Mutating a minibinder against a TetR/AcrR family regulator

The starting design was a 93-residue helical minibinder, modelled with its first helix lying across a largely helical patch of the target and its fourth and fifth helices touching the edges. The target was a TetR/AcrR family transcriptional regulator from Lactobacillaceae.

Target sequence: MNKFIQKEYATFVDDITTHHFKELEQLLEVYFDYFKNNPAVLSAIVSASIEGFALRKQSDYLLDFFKTRIKNQQPAPIEIAYYSGAIFASLLYWRENDYQYSAAELAEHLAEKIKNDLLQTGEKIF

Starting binder: SFNAYVGVIVLAALLYQLPDDVLDRMEEMLEEMERTGERPTKEELREMFEYAGEREPDKRELADEVIRQLDNDPSLVDAAVDFLEEFFEERRQ

Folding the sequences together gives this model.
């Protein structure tokens, strides 16, 4: 692997593992706390059958989050949709199971899974 | 921003659950706000959502949450107007 490609990979790994990953974990904690503290909102989304709209807005927001924080390799839109779906499904599961974890624990768990997936994808590209 | 993302979702959740007579009045209010060619203000939008909560008490919590999000993030005002205009345009078809 030539020196140029090795530098790009190192920057990518640093972006994922150290500076911007903690911001993702913090975002997810705010997200989970919000819906826990405002349960009428999630109930209304389900009652109005607008889960698809909510997921699209999550995906748009998550894409913008990564666009401003990862310099070298943006996640493909399909990966954003995947992460968004996992986050929303985890929110629904968490609500249905009486919030059996703290928002911080759930956020850390999901952020770690997303980090590991991004790193695995980066290995295939670089 | 996170607040703008949440605000639009809450607004959509509210609008899709309101009865037609309430939505008709809200559309009239929006048209009145825009009659001068100026964009609606935060205060004018607050009045609209207060009306919705008064007419539909079981939706008051959602209406109040929309109002709270408008207070928290000034950029939501333009996003809310854009969504309202799109919603009522689609509804007319």
């Amino acid at each position: 692997m030539n020196k140029f490609i090795q530098k790009e990979y190192a920057t990518f790994v640093d972006d994922i593992t150290t500076h911007h990953f903690k911001e993702l974990e913090q975002l997810l904690e705010v997200y989970f706390d919000y819906f826990k503290n405002n349960p009428a909102v999630l109930s209304a989304i389900v009652s109005a059958s607008i889960e698809g709209f909510a997921l699209r807005k999550q995906s748009d927001y998550l894409l913008d989050f990564f666009k401003t924080r990862i310099k070298n390799q943006q996640p493909a839109p399909i990966e954003i949709a995947y992460y968004s779906g996992a986050i929303f499904a985890s929110l629904l599961y968490w609500r249905e199971n009486d919030y059996q974890y703290s928002a911080a624990e759930l956020a850390e768990h999901l952020a770690e899974k997303i980090k590991n997936d991004l790193l695995q994808t980066g290995e295939k590209i670089f | 921003s996170f607040n703008a993302y949440v605000g639009v979702i809450v607004l959509a959740a509210l609008l899709y659950q309101l009865p037609d007579d309430v939505l008709d009045r809200m559309e009239e209010m929006l048209e009145e706000m825009e009659r001068t060619g100026e964009r609606p203000t935060k205060e004018e939008l607050r009045e609209m959502f207060e009306y919705a909560g008064e007419r539909e008490p079981d939706k008051r919590e959602l209406a109040d949450e929309v109002i709270r999000q408008l207070d928290n993030d000034p950029s939501l005002v333009d996003a809310a107007v854009d969504f309202l205009e799109e919603f009522f345009e689609e509804r007319r078809q």

All structures and binding changes here were predicted by computer, and none was measured in a lab. Each mutant was built on, and compared with, the best design so far, which I call the incumbent.

The first mutant combined Q69→R and F83→R. Binder Q69 had only grazed target Y34, while F83 rested on target F53. With both in place, the binder was predicted to fall far short of the incumbent. R69 hydrogen-bonded to Y34, but binder E65 stopped packing against that ring. R83 still touched F53 while sitting near target R56, so charge repulsion may have contributed, though neither mutation was tested alone.

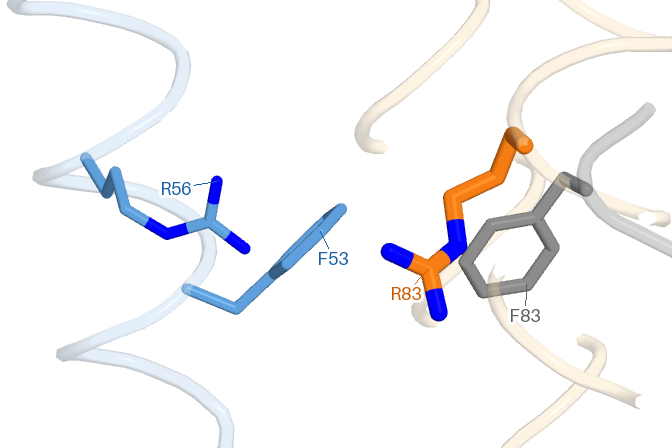
F83→R beside target F53 and R56, with the old side chain gray, the new one orange and target residues blue. Each close-up shows one of several predicted models, with close polar atoms joined by dashes; the text counts only contacts that most of the models share.

Y5→F and I9→V came next, both in the first helix. Y5 had lain against target K57, Q58 and Y61, and I9 against I45, F53, A54 and K57. The prediction was favorable, and the pair became the incumbent. F5 added target Y31, while V9 gave up F53 and kept its other partners. Dropping the hydroxyl may have suited the aromatic surroundings, or the smaller valine may have let the helix settle.

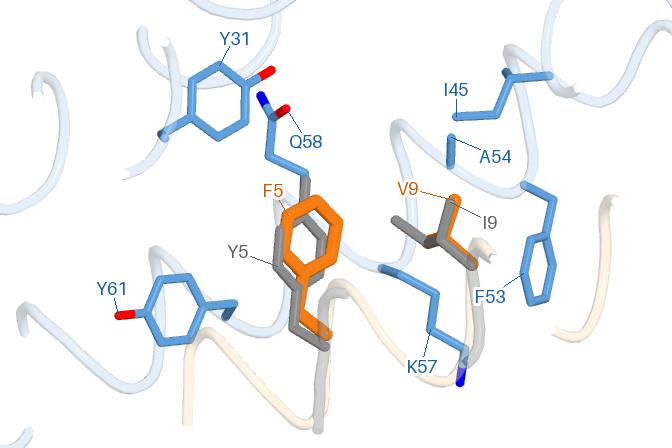
Y5→F and I9→V among target Y31, I45, F53, A54, K57, Q58 and Y61.

F5→Y was paired with E65→F. F5 had spanned target Y31, K57, Q58 and Y61, and E65, in the fourth helix, had hydrogen-bonded to target Y34. The model suggested a worse binder. Y5 missed Y31 and Y61, and F65 packed against Y34 and V41 without the hydrogen bond. Binder E61 and L62 also came off target A40 and V41, respectively. Either mutation could have been responsible.

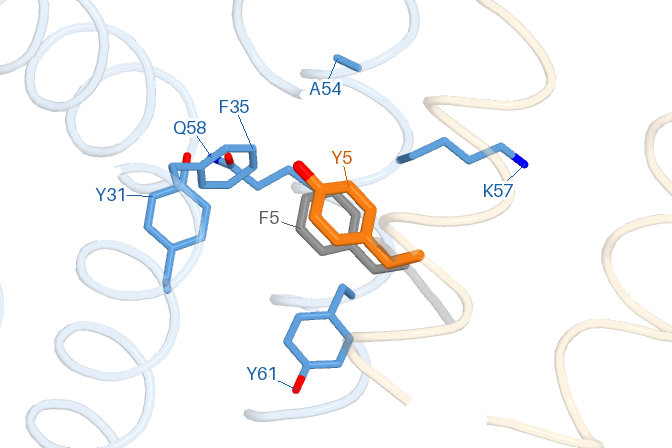
F5→Y with target Y31, K57, Q58 and Y61.

V9→F enlarged a residue nestled against target I45, A54 and K57. What it produced was much weaker predicted binding. The ring reached target F35 and Q58, and binder E86 gained a salt bridge to K57, but binder F2 lost Y61 and F5 lost K57. I suspect the extra bulk pushed the helix out of its seat.

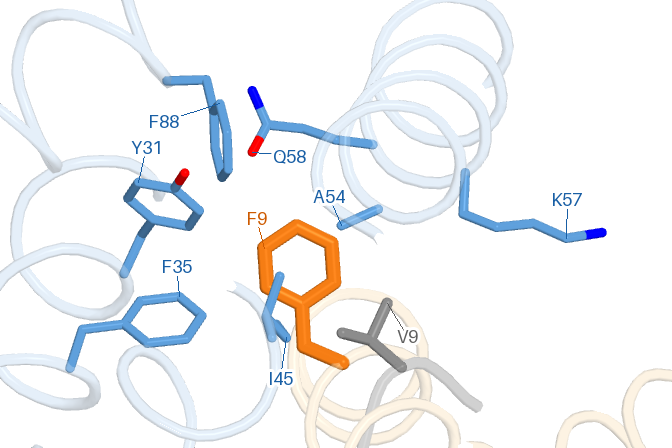
V9→F among target F35, I45, A54, K57 and Q58.

Y16→K changed a residue late in the first helix that leaned on target I50. Predicted binding improved, and the mutation was kept. K16 touched both I50 and A48, and binder Q17 picked up A48 too. No salt bridge appeared, so the benefit plausibly came from lysine's flexible hydrocarbon stem fitting this nonpolar edge better than a rigid ring.

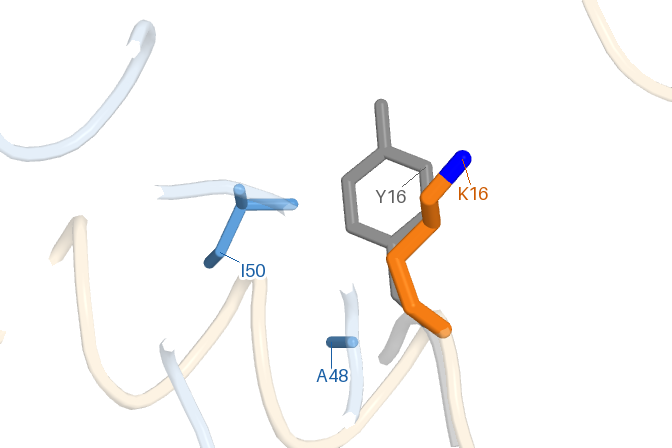
Y16→K next to target A48 and I50.

F2→I and F5→T replaced two rings at once. F2 had sat among target V30, Y31, Y34 and Y61, with F5 sharing Y31 and Y61. So altered, the binder appeared to underperform the incumbent badly in the model. I2 reached target L27 but lost V30 and Y34, and T5 held only K57. These smaller, branched side chains probably could not cover the tyrosine-rich surface.

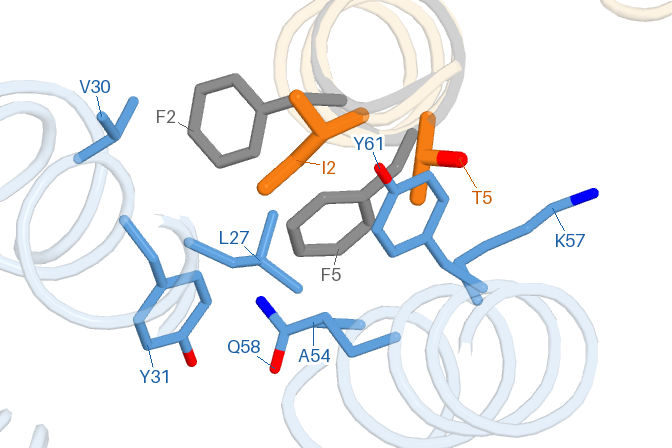
F2→I and F5→T near target L27, V30, Y31, K57 and Y61.

V8→S put a small polar residue where valine had touched target F53. It had essentially no computed effect, and the incumbent stayed. S8 contacted K57 instead, and binder F5 gained target F35. The valine's contact with F53 seemed dispensable.

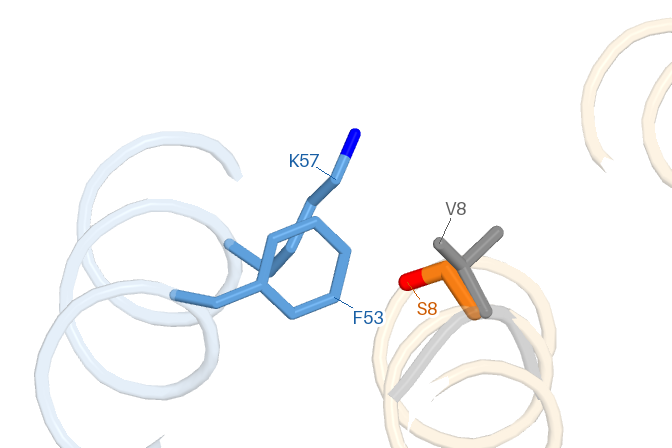
V8→S beside target F53 and K57.

V8→N replaced the same F53-facing valine with an amide. This was probably a worse binder, going by the prediction. N8 also switched to K57, and F5 again gained F35, so the contacts did not explain why it differed from serine. Asparagine's poor fit to helical backbones is one possibility.

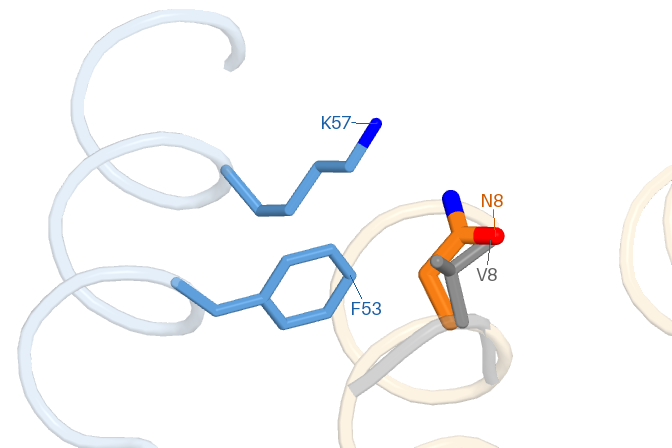
V8→N beside target F53 and K57.

A13→Y put a large ring where a methyl group had faced target A44. The result was far weaker predicted binding. The model could not place this mutant reliably, leaving no new contacts to interpret. Alanine against alanine usually means closely spaced helices, so there was likely no room.

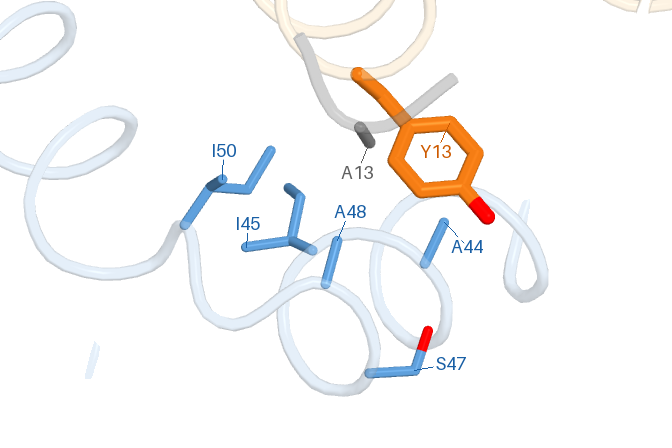
A13→Y near target A44, I45, S47, A48 and I50.

F2→P came with V22→T. F2 had occupied the site formed by target V30, Y31, Y34 and Y61, whereas V22, in the second helix, had no lasting target contact. The computed call was weaker binding. P2 touched L27 and V30, and the backbone at binder positions 1 and 2 hydrogen-bonded to Y61, but position 2 lost Y31 and Y34. T22 remained out of contact. The missing ring was the likelier cause, although an effect of T22 on the fold could not be excluded.

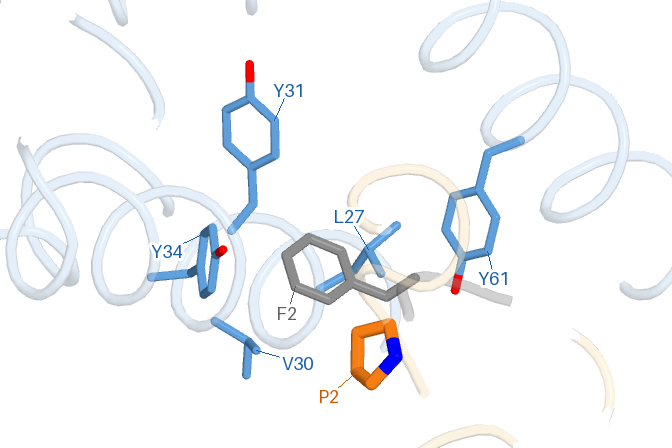
F2→P among target L27, V30, Y31, Y34 and Y61.

F2→P was then combined with F5→L, removing both rings that had shared target Y31 and Y61. With these mutations, the binder was expected to trail the incumbent by a wide margin. P2 touched only L27 and V30, and binder Q17 lost A48. L5 kept all of phenylalanine's partners, but touching the same residues need not mean filling the space equally well.

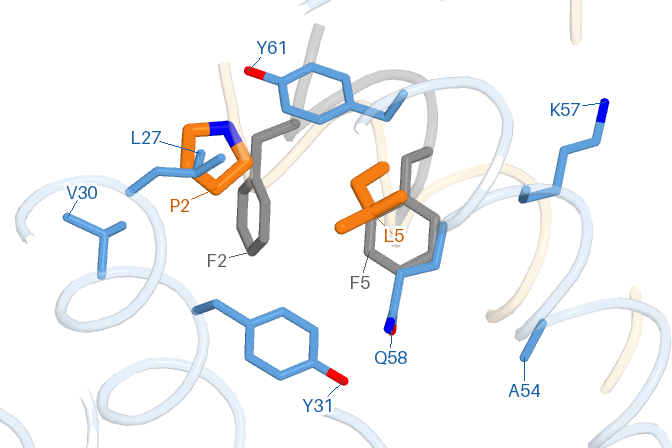
F2→P and F5→L with target L27, V30, Y31, K57, Q58 and Y61.

V6→I added one carbon to a first-helix residue that rested on target Y34. The prediction was favorable, and this mutant became the incumbent. I6 kept Y34 and extended to F35, with no contacts lost elsewhere. It probably filled a small hydrophobic gap without disturbing the helix.

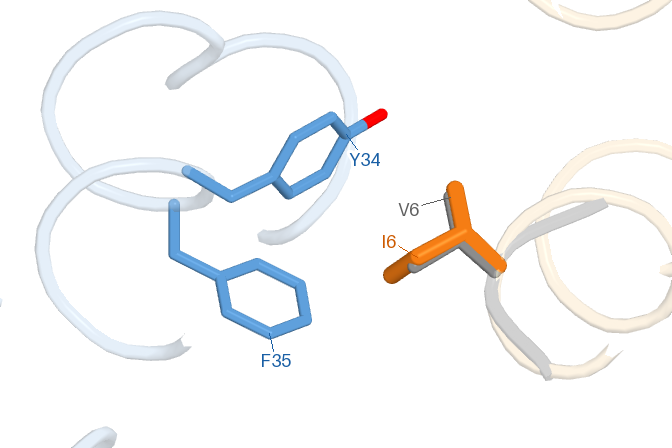
V6→I against target Y34 and F35.

V9→N introduced an amide where valine had packed against target I45, A54 and K57. The model pointed to a much worse binder. N9 retained only A54, and binder F2 lost Y61. Burying a polar group without a hydrogen-bond partner is costly, and together with V9→F this suggested that both size and hydrophobicity mattered here.

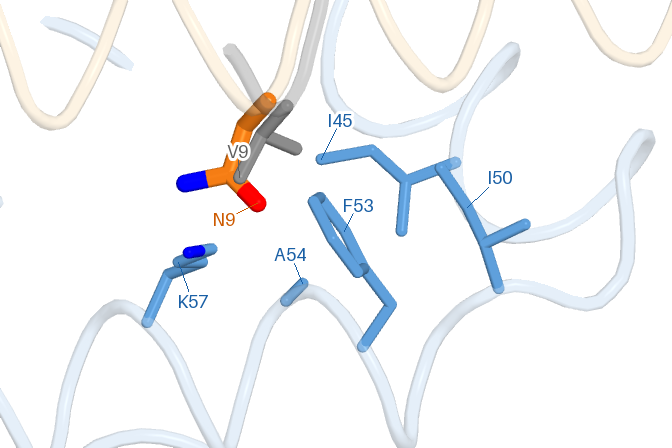
V9→N among target I45, A54 and K57.

S1→F and F2→V shifted the ring one place toward the N-terminus. S1 had just brushed target Y61, while F2 had contacted V30, Y31, Y34 and Y61. What this gave was much weaker predicted binding. F1 found target L27, Y61 and L62, but V2 held only V30. A ring on the terminal loop apparently could not stand in for one held by the helix.

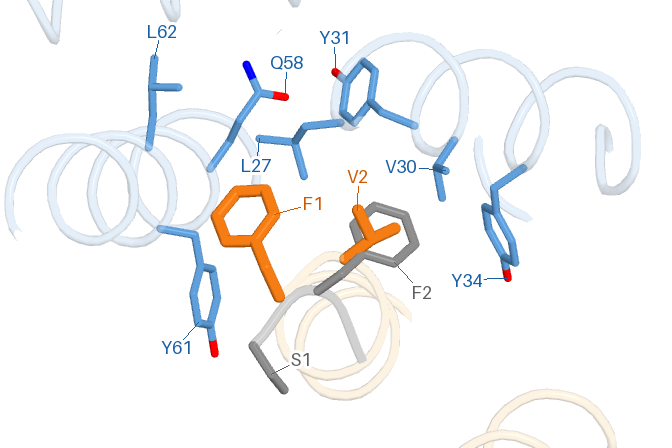
S1→F and F2→V near target L27, V30, Y31, Y34, Y61 and L62.

V8→I was tried with E65→F. V8 had touched target F53, and E65 had hydrogen-bonded to Y34. The computed call was weaker binding than the incumbent's. I8 stayed on F53, but F65 left Y34 for V41, and binder F5 lost Y31 and Y61. Both mutants containing F65 lost the hydrogen bond and fared worse, which implicated it, although each carried another mutation.

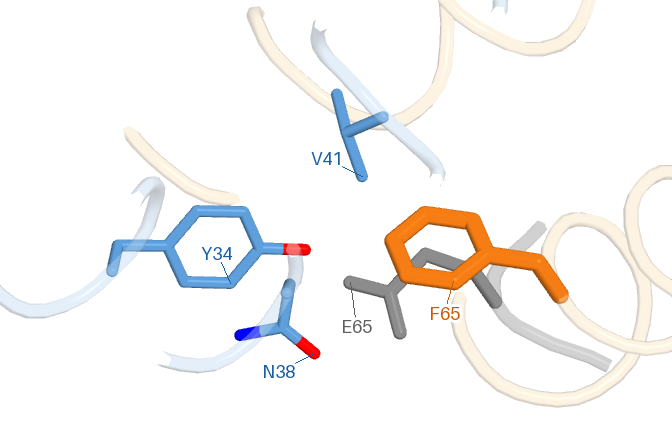
E65→F near target Y34, N38 and V41.

F83→H changed the fifth-helix residue resting on target F53. With histidine there, the binder appeared to match the incumbent in the prediction, and the mutation was not kept. H83 still packed against F53, suggesting that a more polar ring could serve at this edge.

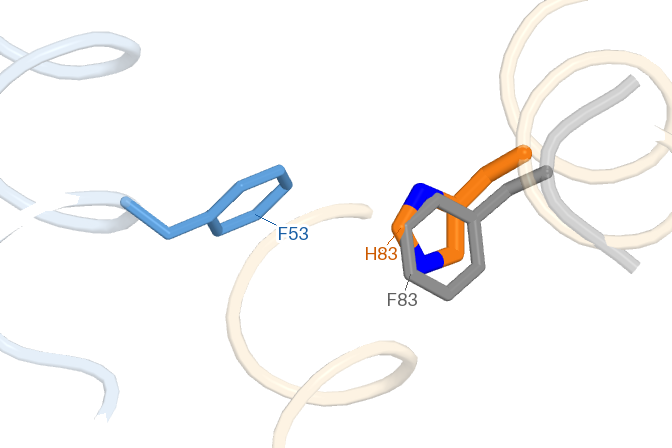
F83→H beside target F53.

The best design overall carried Y5→F, V6→I, I9→V and Y16→K. It was predicted to bind far better than the starting design, with a confidently modelled interface.

Final binder: SFNAFIGVVVLAALLKQLPDDVLDRMEEMLEEMERTGERPTKEELREMFEYAGEREPDKRELADEVIRQLDNDPSLVDAAVDFLEEFFEERRQ

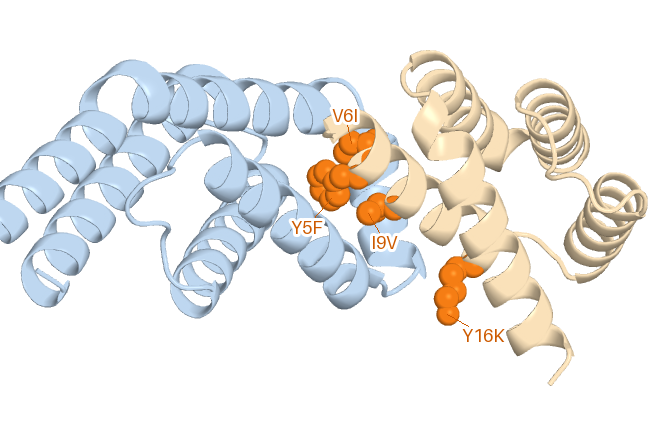
The whole final complex, with the target pale blue, the binder pale orange and the side chains that differ from the start as orange spheres.

For this target, the predictions favored a closely fitted, mostly hydrophobic first helix. That meant phenylalanine at binder positions 2 and 5 against the target's Y31 and Y61 region, isoleucine at 6 reaching Y34 and F35, a compact nonpolar residue such as valine at 9 against I45 and A54, and alanine at 13 opposite A44. At the margins, they favored lysine over tyrosine at 16, beside target A48 and I50, and keeping binder E65 hydrogen-bonded to target Y34. Position 8 tolerated serine, and 83 tolerated histidine.

The predictions argued against large rings at binder positions 9 and 13, and asparagine at 8 or 9. On the less direct evidence of paired mutations, they also disfavored giving up the rings at 2 and 5, putting phenylalanine at 65, and placing a positive charge at 83 near target R56.